# Reading a nanobody interface, mutation by mutation

The target, a flowering-plant protein annotated as angiotensin-converting enzyme 2, or possibly one domain of it: MGESSASYIHMVQHLIEKCLIFRMTKEECMEALSKHANIKPVITSTVWNELEKENKEFFEAYAQSQSKEDRMSEEETNQMIQKMISTNSSKSQND

The starting nanobody (VHH): DVQLQASGGGSVQAGGSLRLSCVASQNISSLVWLGWYRQVPGSQRERVALIALGATLLAGSVEGRFTISRDNAKNSIYLQMNNLKPEDSAVYYCRADNYPSYWGQGTQVTVSS

Predicted complex (target, then binder):
Amino acid sequence: MGESSASYIHMVQHLIEKCLIFRMTKEECMEALSKHANIKPVITSTVWNELEKENKEFFEAYAQSQSKEDRMSEEETNQMIQKMISTNSSKSQND
Amino acid sequence: DVQLQASGGGSVQAGGSLRLSCVASQNISSLVWLGWYRQVPGSQRERVALIALGATLLAGSVEGRFTISRDNAKNSIYLQMNNLKPEDSAVYYCRADNYPSYWGQGTQVTVSS
């Protein structure tokens, strides 16, 4: 049954939510998670779309904000994503 | 047109704890970046903590001591401040950043040694 699949999707969701803090677009998030977490972009896109459906008001406001606000640098974003991946692994593995 | 009301400040000795609250006049589920900032006289406001959807980010100087949380049912965010230090003394402001940004009134935190 899909407990390990659900755990994987939950991890992807948490990483996407961190990308939202860094004001990343869906496409930037897909690229960053592929590069730094080895997550297939289609998985990221699917989870992003589900978050959007569940949080329509949030993502409508998010999209408007993307067009009008400066974002964190790529390097800051990558460092924070690496920290997130390390922290999430510790929680999952009881490290 | 979003009103934010911050509360919970006060005076405390070093090592103590405070919990700040910020209540929004509108449903916070549609607010994107929520957070806490602080300012000492003569300095710019500095970011202390952010929350967006289910994720948080803390400034390095408060990581491990402060926690930000959100309660959508109460239209509130909170800042739990533990192991307070004199350098944490400041006026604390909550912010909702949906372009434009909305700021709450400040609440004073004073930590004495």
């Amino acid at each position: 049954m899909g407990e390990s699949s659900a755990s994987y999707i939950h991890m992807v969701q948490h990483l996407i939510e961190k990308c939202l803090i860094f004001r990343m677009t869906k496409e930037e998030c897909m690229e960053a998670l592929s590069k730094h977490a080895n997550i297939k972009p289609v998985i990221t896109s699917t989870v992003w779309n589900e978050l959007e459906k569940e949080n329509k008001e949030f993502f409508e406001a998010y999209a408007q904000s993307q067009s009008k606000e400066d974002r964190m640098s790529e390097e800051e974003t990558n460092q924070m994503i690496q920290k997130m991946i390390s922290t999430n692994s510790s929680k999952s593995q009881n490290d | 047109d979003v009103q934010l009301q911050a509360s919970g400040g006060g005076s405390v000795q070093a090592g103590g704890s405070l919990r700040l609250s910020c209540v929004a006049s509108q449903n916070i589920s549609s607010l994107v970046w929520l957070g806490w900032y602080r300012q000492v006289p003569g300095s710019q406001r500095e970011r202390v903590a952010l929350i967006a959807l289910g994720a948080t980010l803390l400034a390095g100087s408060v990581e491990g001591r402060f926690t930000i949380s959100r309660d959508n049912a109460k239209n509130s965010i909170y800042l739990q401040m533990n192991n307070l230090k004199p350098e944490d003394s400041a006026v604390y402001y909550c912010r909702a950043d949906n372009y434009p940004s909305y700021w709450g009134q400040g609440t004073q935190v004073t930590v004495s040694s």

The target site is mostly helical. One stretch supplies Glu17, Lys18, Leu20, Ile21 and Phe22, and another supplies Glu57, Phe58, Phe59, Ala61, Tyr62 and Ser65. Arg23, Asn55 and Lys68 lie in loops. The nanobody meets this surface with its three binding loops, CDR1, CDR2 and CDR3.

Every structure and effect on binding here comes from a prediction model, so each is a plausible guess and none is a measurement. Residues are numbered sequentially along each chain, without an antibody numbering scheme. All mutations are in the nanobody, and each mutant is compared with the working design, the best one up to that point.

## S30D and L31F

In CDR1, Ser30 rests against target Glu57, and Leu31 just brushes target Phe58. What happens when they become aspartate and phenylalanine together?

The mutant is much less likely to bind, by the model, which cannot place it reliably. Aspartate may repel Glu57, or the larger ring may crowd Phe58, but the two effects cannot be separated.

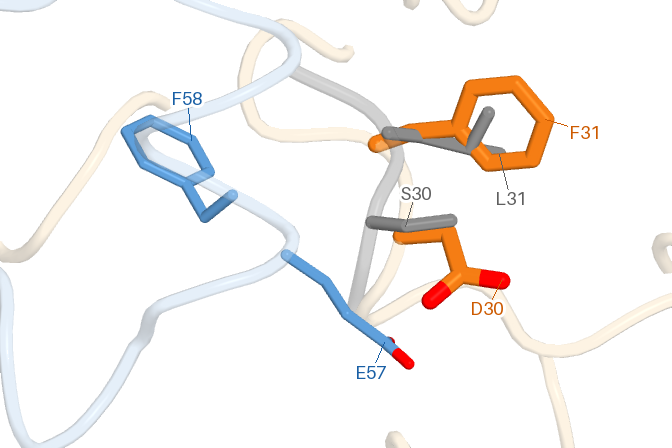
S30D and L31F laid onto the earlier pose near target Glu57 and Phe58, with old side chains in gray, new ones in orange and target residues in blue. Here and below, any dashes link polar atoms that lie close in one sampled model; only those that persist from model to model count as bonds in the text.

## L53R

Leu53 in CDR2 packs against target Glu17, Leu20, Asn55, Phe58 and Phe59. How does arginine fare among these neighbours?

It is expected to hurt badly, and no dependable pose emerges. Although Glu17 offers an opposite charge, the spot is largely hydrophobic and probably cannot accommodate a long, charged side chain.

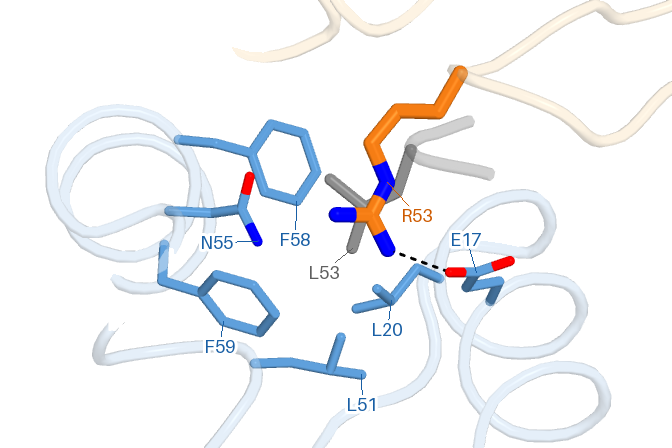
L53R among target Glu17, Leu20, Leu51, Asn55, Phe58 and Phe59.

## G54Y

Gly54 in CDR2 has no side chain and only grazes target Glu17. What does a tyrosine do here?

The modelled interaction stays about the same. Tyr54 packs against Glu17 and hydrogen-bonds to target Asn55, while the nanobody's Leu53 loses its contact with Glu17. Gain and loss may cancel, and the starting sequence remains the working design.

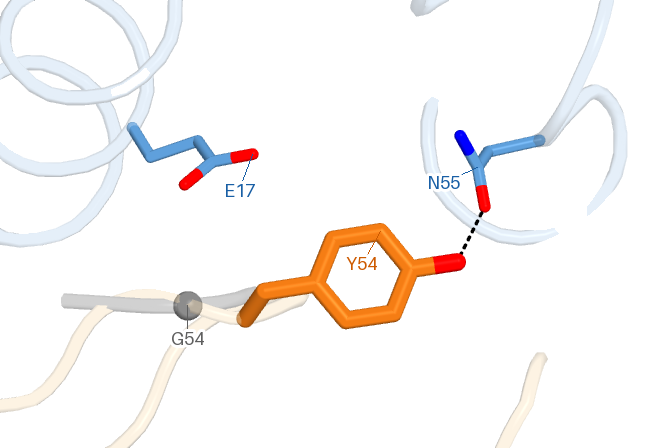
G54Y beside target Glu17 and Asn55.

## G54Y and A55K

Next to Gly54 and its faint contact with target Glu17, Ala55 lies against target Glu17, Lys18 and Ile21. What if tyrosine at 54 comes with lysine at 55?

This mutant scores below the working design. Tyr54 still bonds to target Asn55, and Lys55 makes a salt bridge with Glu17 and a hydrogen bond to target His14. However, the nanobody's Thr56 loses its backbone hydrogen bond to Lys18. Since G54Y alone was neutral, the lysine is the likely cause, perhaps because its length displaces the loop.

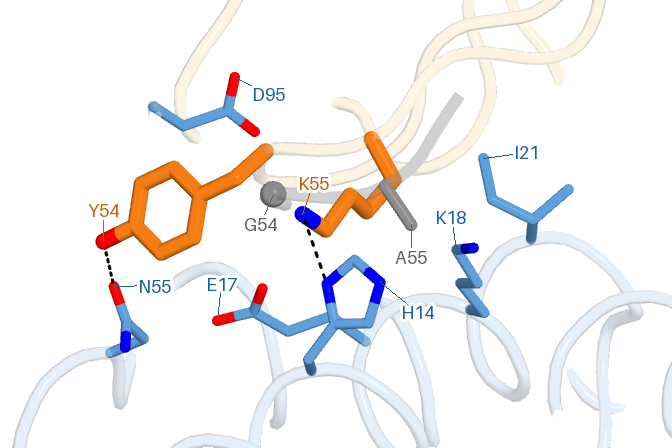
G54Y and A55K with target His14, Glu17, Lys18, Ile21 and Asn55.

## L53D

Leu53 still sits among target Glu17, Leu20, Asn55, Phe58 and Phe59. How does the shorter, acidic aspartate compare?

The mutant scores far below the working design and has no trustworthy pose. Aspartate would give up hydrophobic packing and bring a negative charge close to Glu17, and either could be costly.

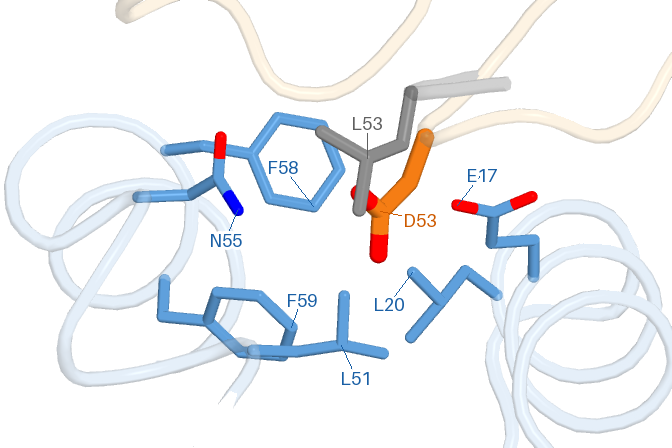
L53D laid onto the earlier pose, with target Glu17, Leu20, Asn55, Phe58 and Phe59.

## L53F

The neighbours of Leu53 include two aromatic residues, target Phe58 and Phe59. What happens when it becomes phenylalanine too?

Binding becomes far less likely, by the model, and the placement is again uncertain. Hydrophobicity alone seems insufficient: a broad, rigid ring may not fit the space that a branched leucine fills.

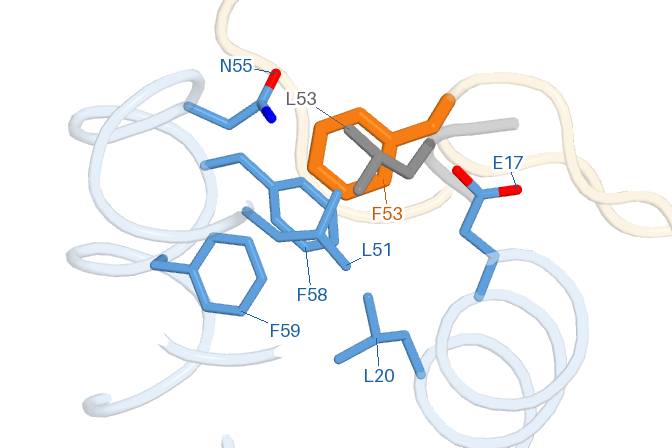
L53F near target Leu20, Leu51, Phe58 and Phe59.

## D97L

Asp97 in CDR3 forms a salt bridge with target Arg23. What follows from swapping it for leucine, similar in shape but uncharged?

The swap is expected to hurt greatly, and the model finds no convincing arrangement. Leucine cannot pair with Arg23. The nanobody's own Arg95 is also close to that arginine, so removing the acid may leave two positive charges unbalanced.

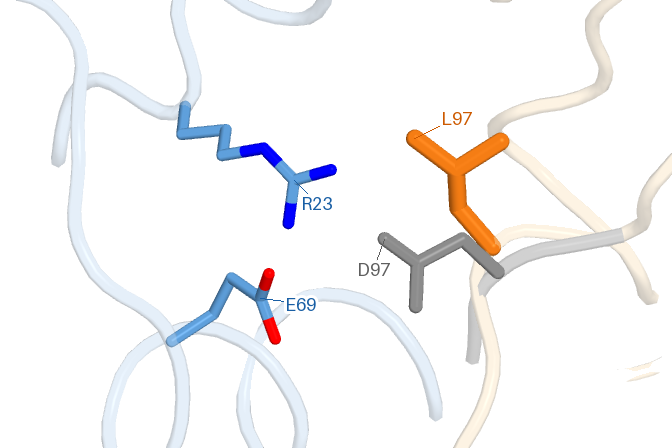
D97L laid onto the earlier pose, with target Arg23 and Glu69.

## N98H

Asn98 in CDR3 makes a backbone hydrogen bond with target Ser65. How does histidine do in its place?

The modelled interaction gets much weaker, with no reliable pose. The contacts do not explain this well, since a backbone bond could survive a side-chain change. Asparagine may help shape the loop.

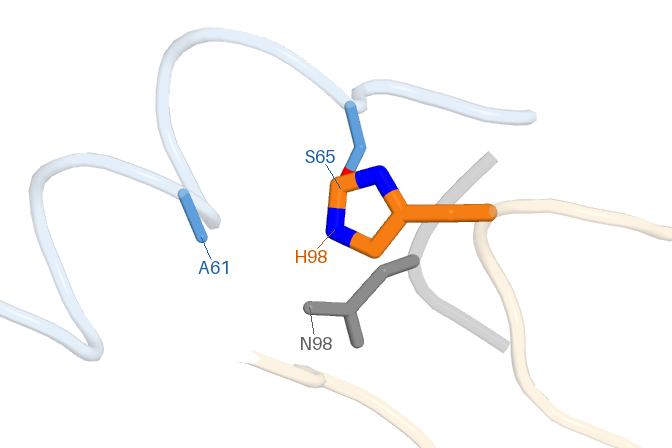
N98H near target Ala61 and Ser65.

## A55I

The methyl group of Ala55 sits by target Glu17, Lys18 and Ile21. What does the larger, hydrophobic isoleucine make of this spot?

It scores far below the working design, and the complex cannot be modelled with confidence. Together with the lysine result, this suggests that CDR2 lies too close to the helix for a bulky side chain at 55.

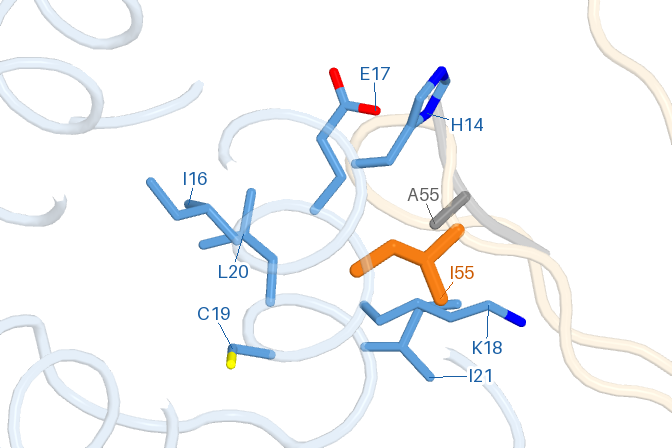
A55I laid onto the earlier pose, with target Glu17, Lys18 and Ile21.

## W33E

Trp33 in CDR1 hydrogen-bonds to the target backbone at Leu20 and Ile21, and packs against target Ile21, Arg23, Tyr62 and Ser65. What is the effect of glutamate here?

The mutant is less likely to bind, by the model, and its pose is uncertain. Glutamate could attract Arg23, but it has neither a ring for packing nor an NH to offer backbone carbonyls, and those probably matter more.

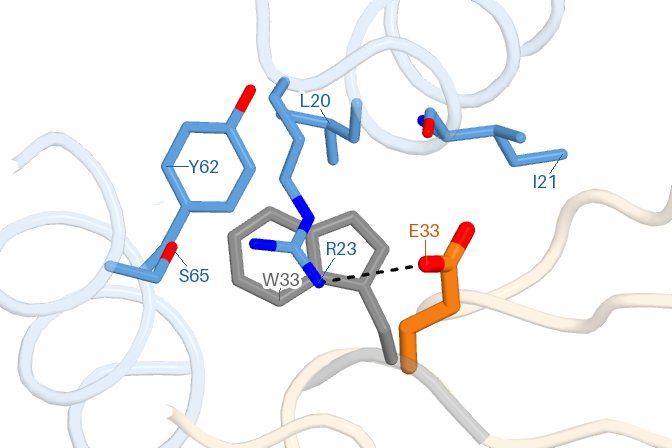
W33E with target Leu20, Ile21, Arg23, Tyr62 and Ser65.

## A52V and G54S

On either side of Leu53, Ala52 touches target Ile21 and Gly54 skims target Glu17. What happens with valine at 52 and serine at 54?

The modelled interaction gets stronger, and this mutant becomes the working design. Val52 reaches target Leu20 and Phe58 as well as Ile21, while Ser54 hydrogen-bonds to Glu17. Each small addition seems suited to its surroundings, one hydrophobic and one polar, though neither can be credited alone.

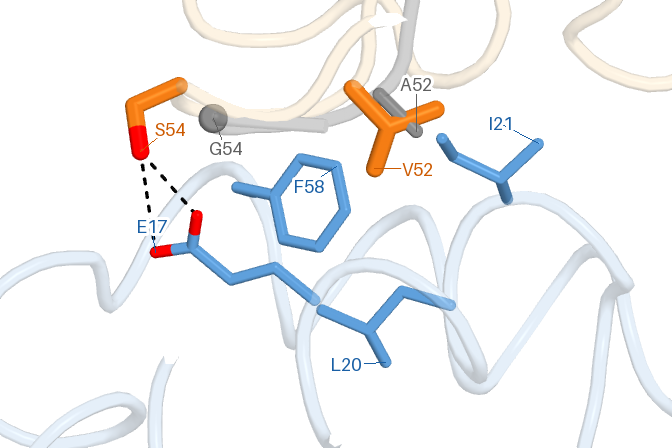
A52V and G54S with target Glu17, Leu20, Ile21 and Phe58.

## S29Y

In the working design, Ser29 of CDR1 hydrogen-bonds to target Glu57. How does the much larger tyrosine compare?

It scores above the working design, so S29Y is carried forward. The bond to Glu57 disappears, and Tyr29 makes only light contact with target Phe58. These contacts do not account for the gain, which might come from a change in how CDR1 sits.

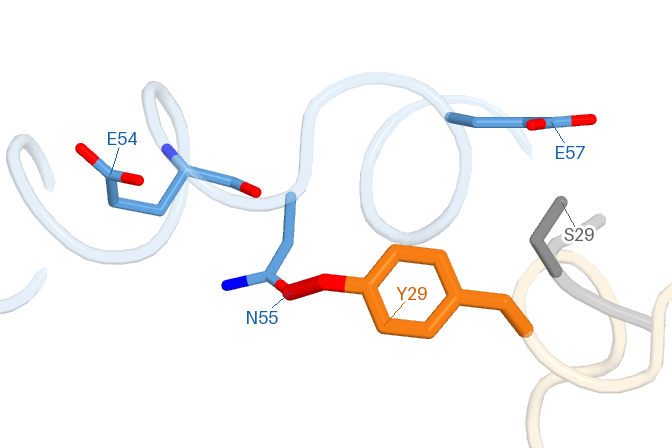
S29Y near target Glu54, Asn55 and Glu57.

## Y99Q

Tyr99 in CDR3, which began against target Lys68, now packs against target Ser65. What does glutamine change?

The mutant scores level with the working design and is not kept. Gln99 also rests on Ser65, and the nanobody's Leu57 picks up a contact with target Met80. An aromatic ring appears dispensable at 99.

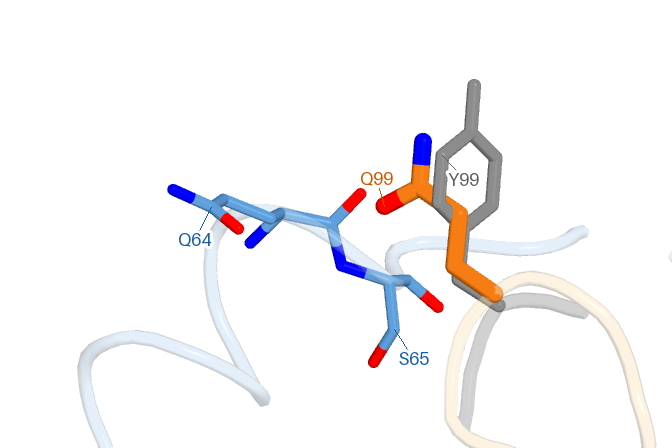
Y99Q beside target Gln64 and Ser65.

## W33T and S54N

Trp33 bonds to the backbone of target Leu20 and Ile21 and packs against Ile21, Arg23, Tyr62 and Ser65, while Ser54 hydrogen-bonds to target Glu17. How do threonine at 33 and asparagine at 54 fare together?

The pair is expected to hurt. Thr33 only grazes Arg23, Asn54 has faint contact with target Gln13 and Glu17, and the nanobody's Ala55 loses a backbone hydrogen bond to Glu17. Both positions give up hydrogen bonds, so either mutation could be responsible.

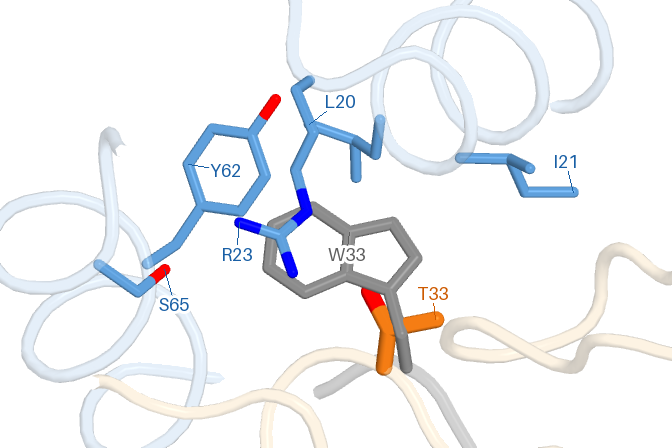
W33T with target Leu20, Ile21, Arg23, Tyr62 and Ser65.

## A55K

Ala55 now has a backbone hydrogen bond to target Glu17, besides packing against Glu17, Lys18 and Ile21. What does lysine do on its own, with serine next door?

The mutant is much less likely to bind, by the model. Lys55 hydrogen-bonds to target His14 and still touches Glu17, but leaves Lys18 and Ile21. The backbone bonds from nanobody positions 54 and 55 to Glu17 both vanish. Bulk here again seems to pry the loop from the helix.

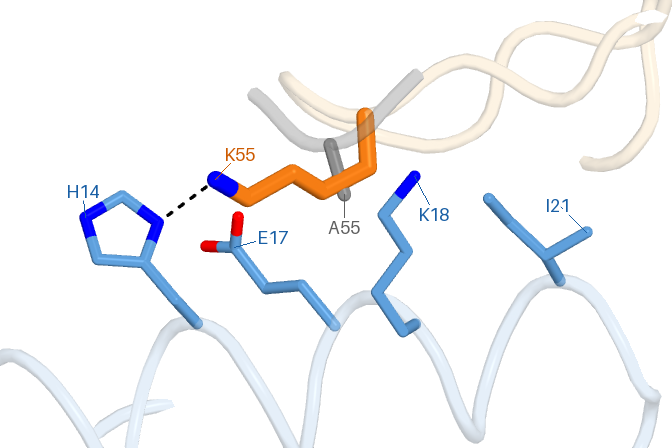
A55K with target His14, Glu17, Lys18 and Ile21.

## Y99F

Tyr99 rests against target Ser65. What happens when phenylalanine removes just its hydroxyl group?

The modelled interaction gets weaker. Phe99 still packs against Ser65, so the contacts offer no explanation. Since glutamine was tolerated, this position may prefer a side chain with a polar tip.

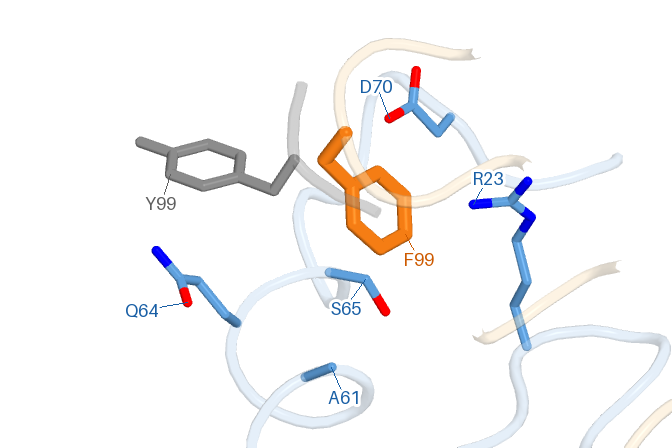
Y99F with target Arg23, Ala61, Gln64, Ser65 and Asp70.

## W33H

Trp33 still bonds to the target backbone at Leu20 and Ile21 and lies against Ile21, Arg23, Tyr62 and Ser65. How does histidine behave there?

It is expected to help, and W33H joins the working design. His33 keeps the backbone bonds and all the packing except that with Ser65, while the nanobody's Leu57 loses touch with target Phe22. Unlike glutamate or threonine, histidine shares tryptophan's ring NH, which probably preserves the bonding. The contacts do not show why the smaller ring comes out ahead.

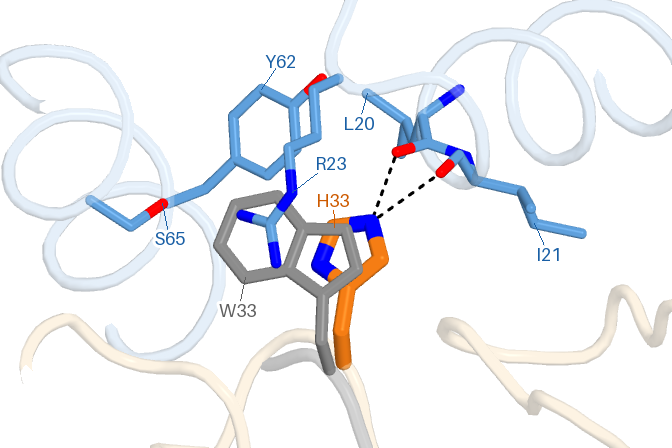
W33H with target Leu20, Ile21, Arg23, Tyr62 and Ser65.

## L53V

Leu53 now packs against target Glu17, Leu51, Asn55, Phe58 and Phe59. What comes of valine, also branched and hydrophobic but one carbon shorter?

It scores far below the working design. Val53 keeps Glu17 and Phe58 but no longer reaches Leu51, Asn55 or Phe59. With arginine, aspartate and phenylalanine also faring poorly, this pocket appears to select for leucine's length and shape as well as its chemistry.

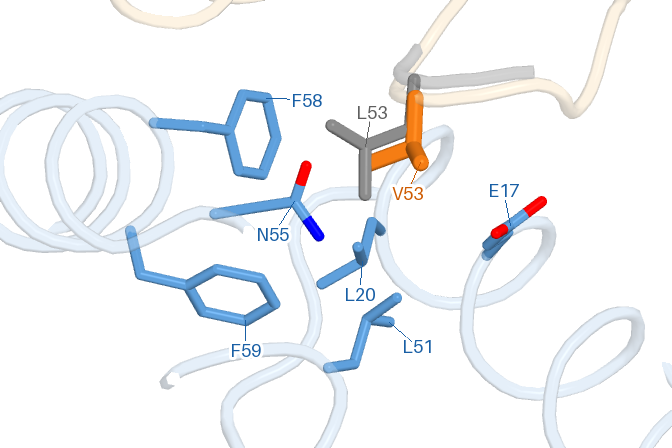
L53V among target Glu17, Leu20, Leu51, Asn55, Phe58 and Phe59.

## The final design

The best design carries S29Y, W33H, A52V and G54S: DVQLQASGGGSVQAGGSLRLSCVASQNIYSLVHLGWYRQVPGSQRERVALIVLSATLLAGSVEGRFTISRDNAKNSIYLQMNNLKPEDSAVYYCRADNYPSYWGQGTQVTVSS

It is much more likely to bind than the starting nanobody, by the model, and its interface is predicted with confidence. In this structure, the nanobody's Tyr29 makes a backbone-to-backbone hydrogen bond with target Phe58, and its Asn27 bonds to target Glu57.

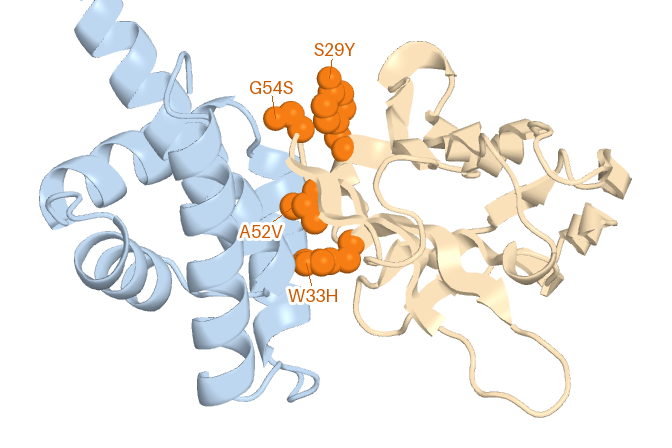
The final complex, with the target in pale blue, the nanobody in pale orange and the side chains that differ from the start as orange spheres.

## What this target wants

The predictions favor a closely fitted CDR2. Leucine at 53 fills the pocket by target Leu51, Phe58 and Phe59, and alanine at 55 appears to let the loop hydrogen-bond to target Glu17 and Lys18. Valine at 52, against target Leu20, Ile21 and Phe58, and serine at 54, bonded to Glu17, are favored as a pair.

In CDR1, they favor a ring that can donate a hydrogen bond at 33, with histidine ahead of tryptophan, facing the target backbone at Leu20 and Ile21. Tyrosine is preferred to serine at 29. In CDR3, they favor aspartate at 97 opposite target Arg23, asparagine over histidine at 98, and a polar-tipped tyrosine or glutamine at 99.

The changes to avoid, by the same predictions, are a different size or a charge at 53, bulk at 55, loss of the ring at 33, loss of the acid at 97, and S30D combined with L31F. New contacts seem to be worth little here when they cost the backbone hydrogen bonds between CDR2 and the helix.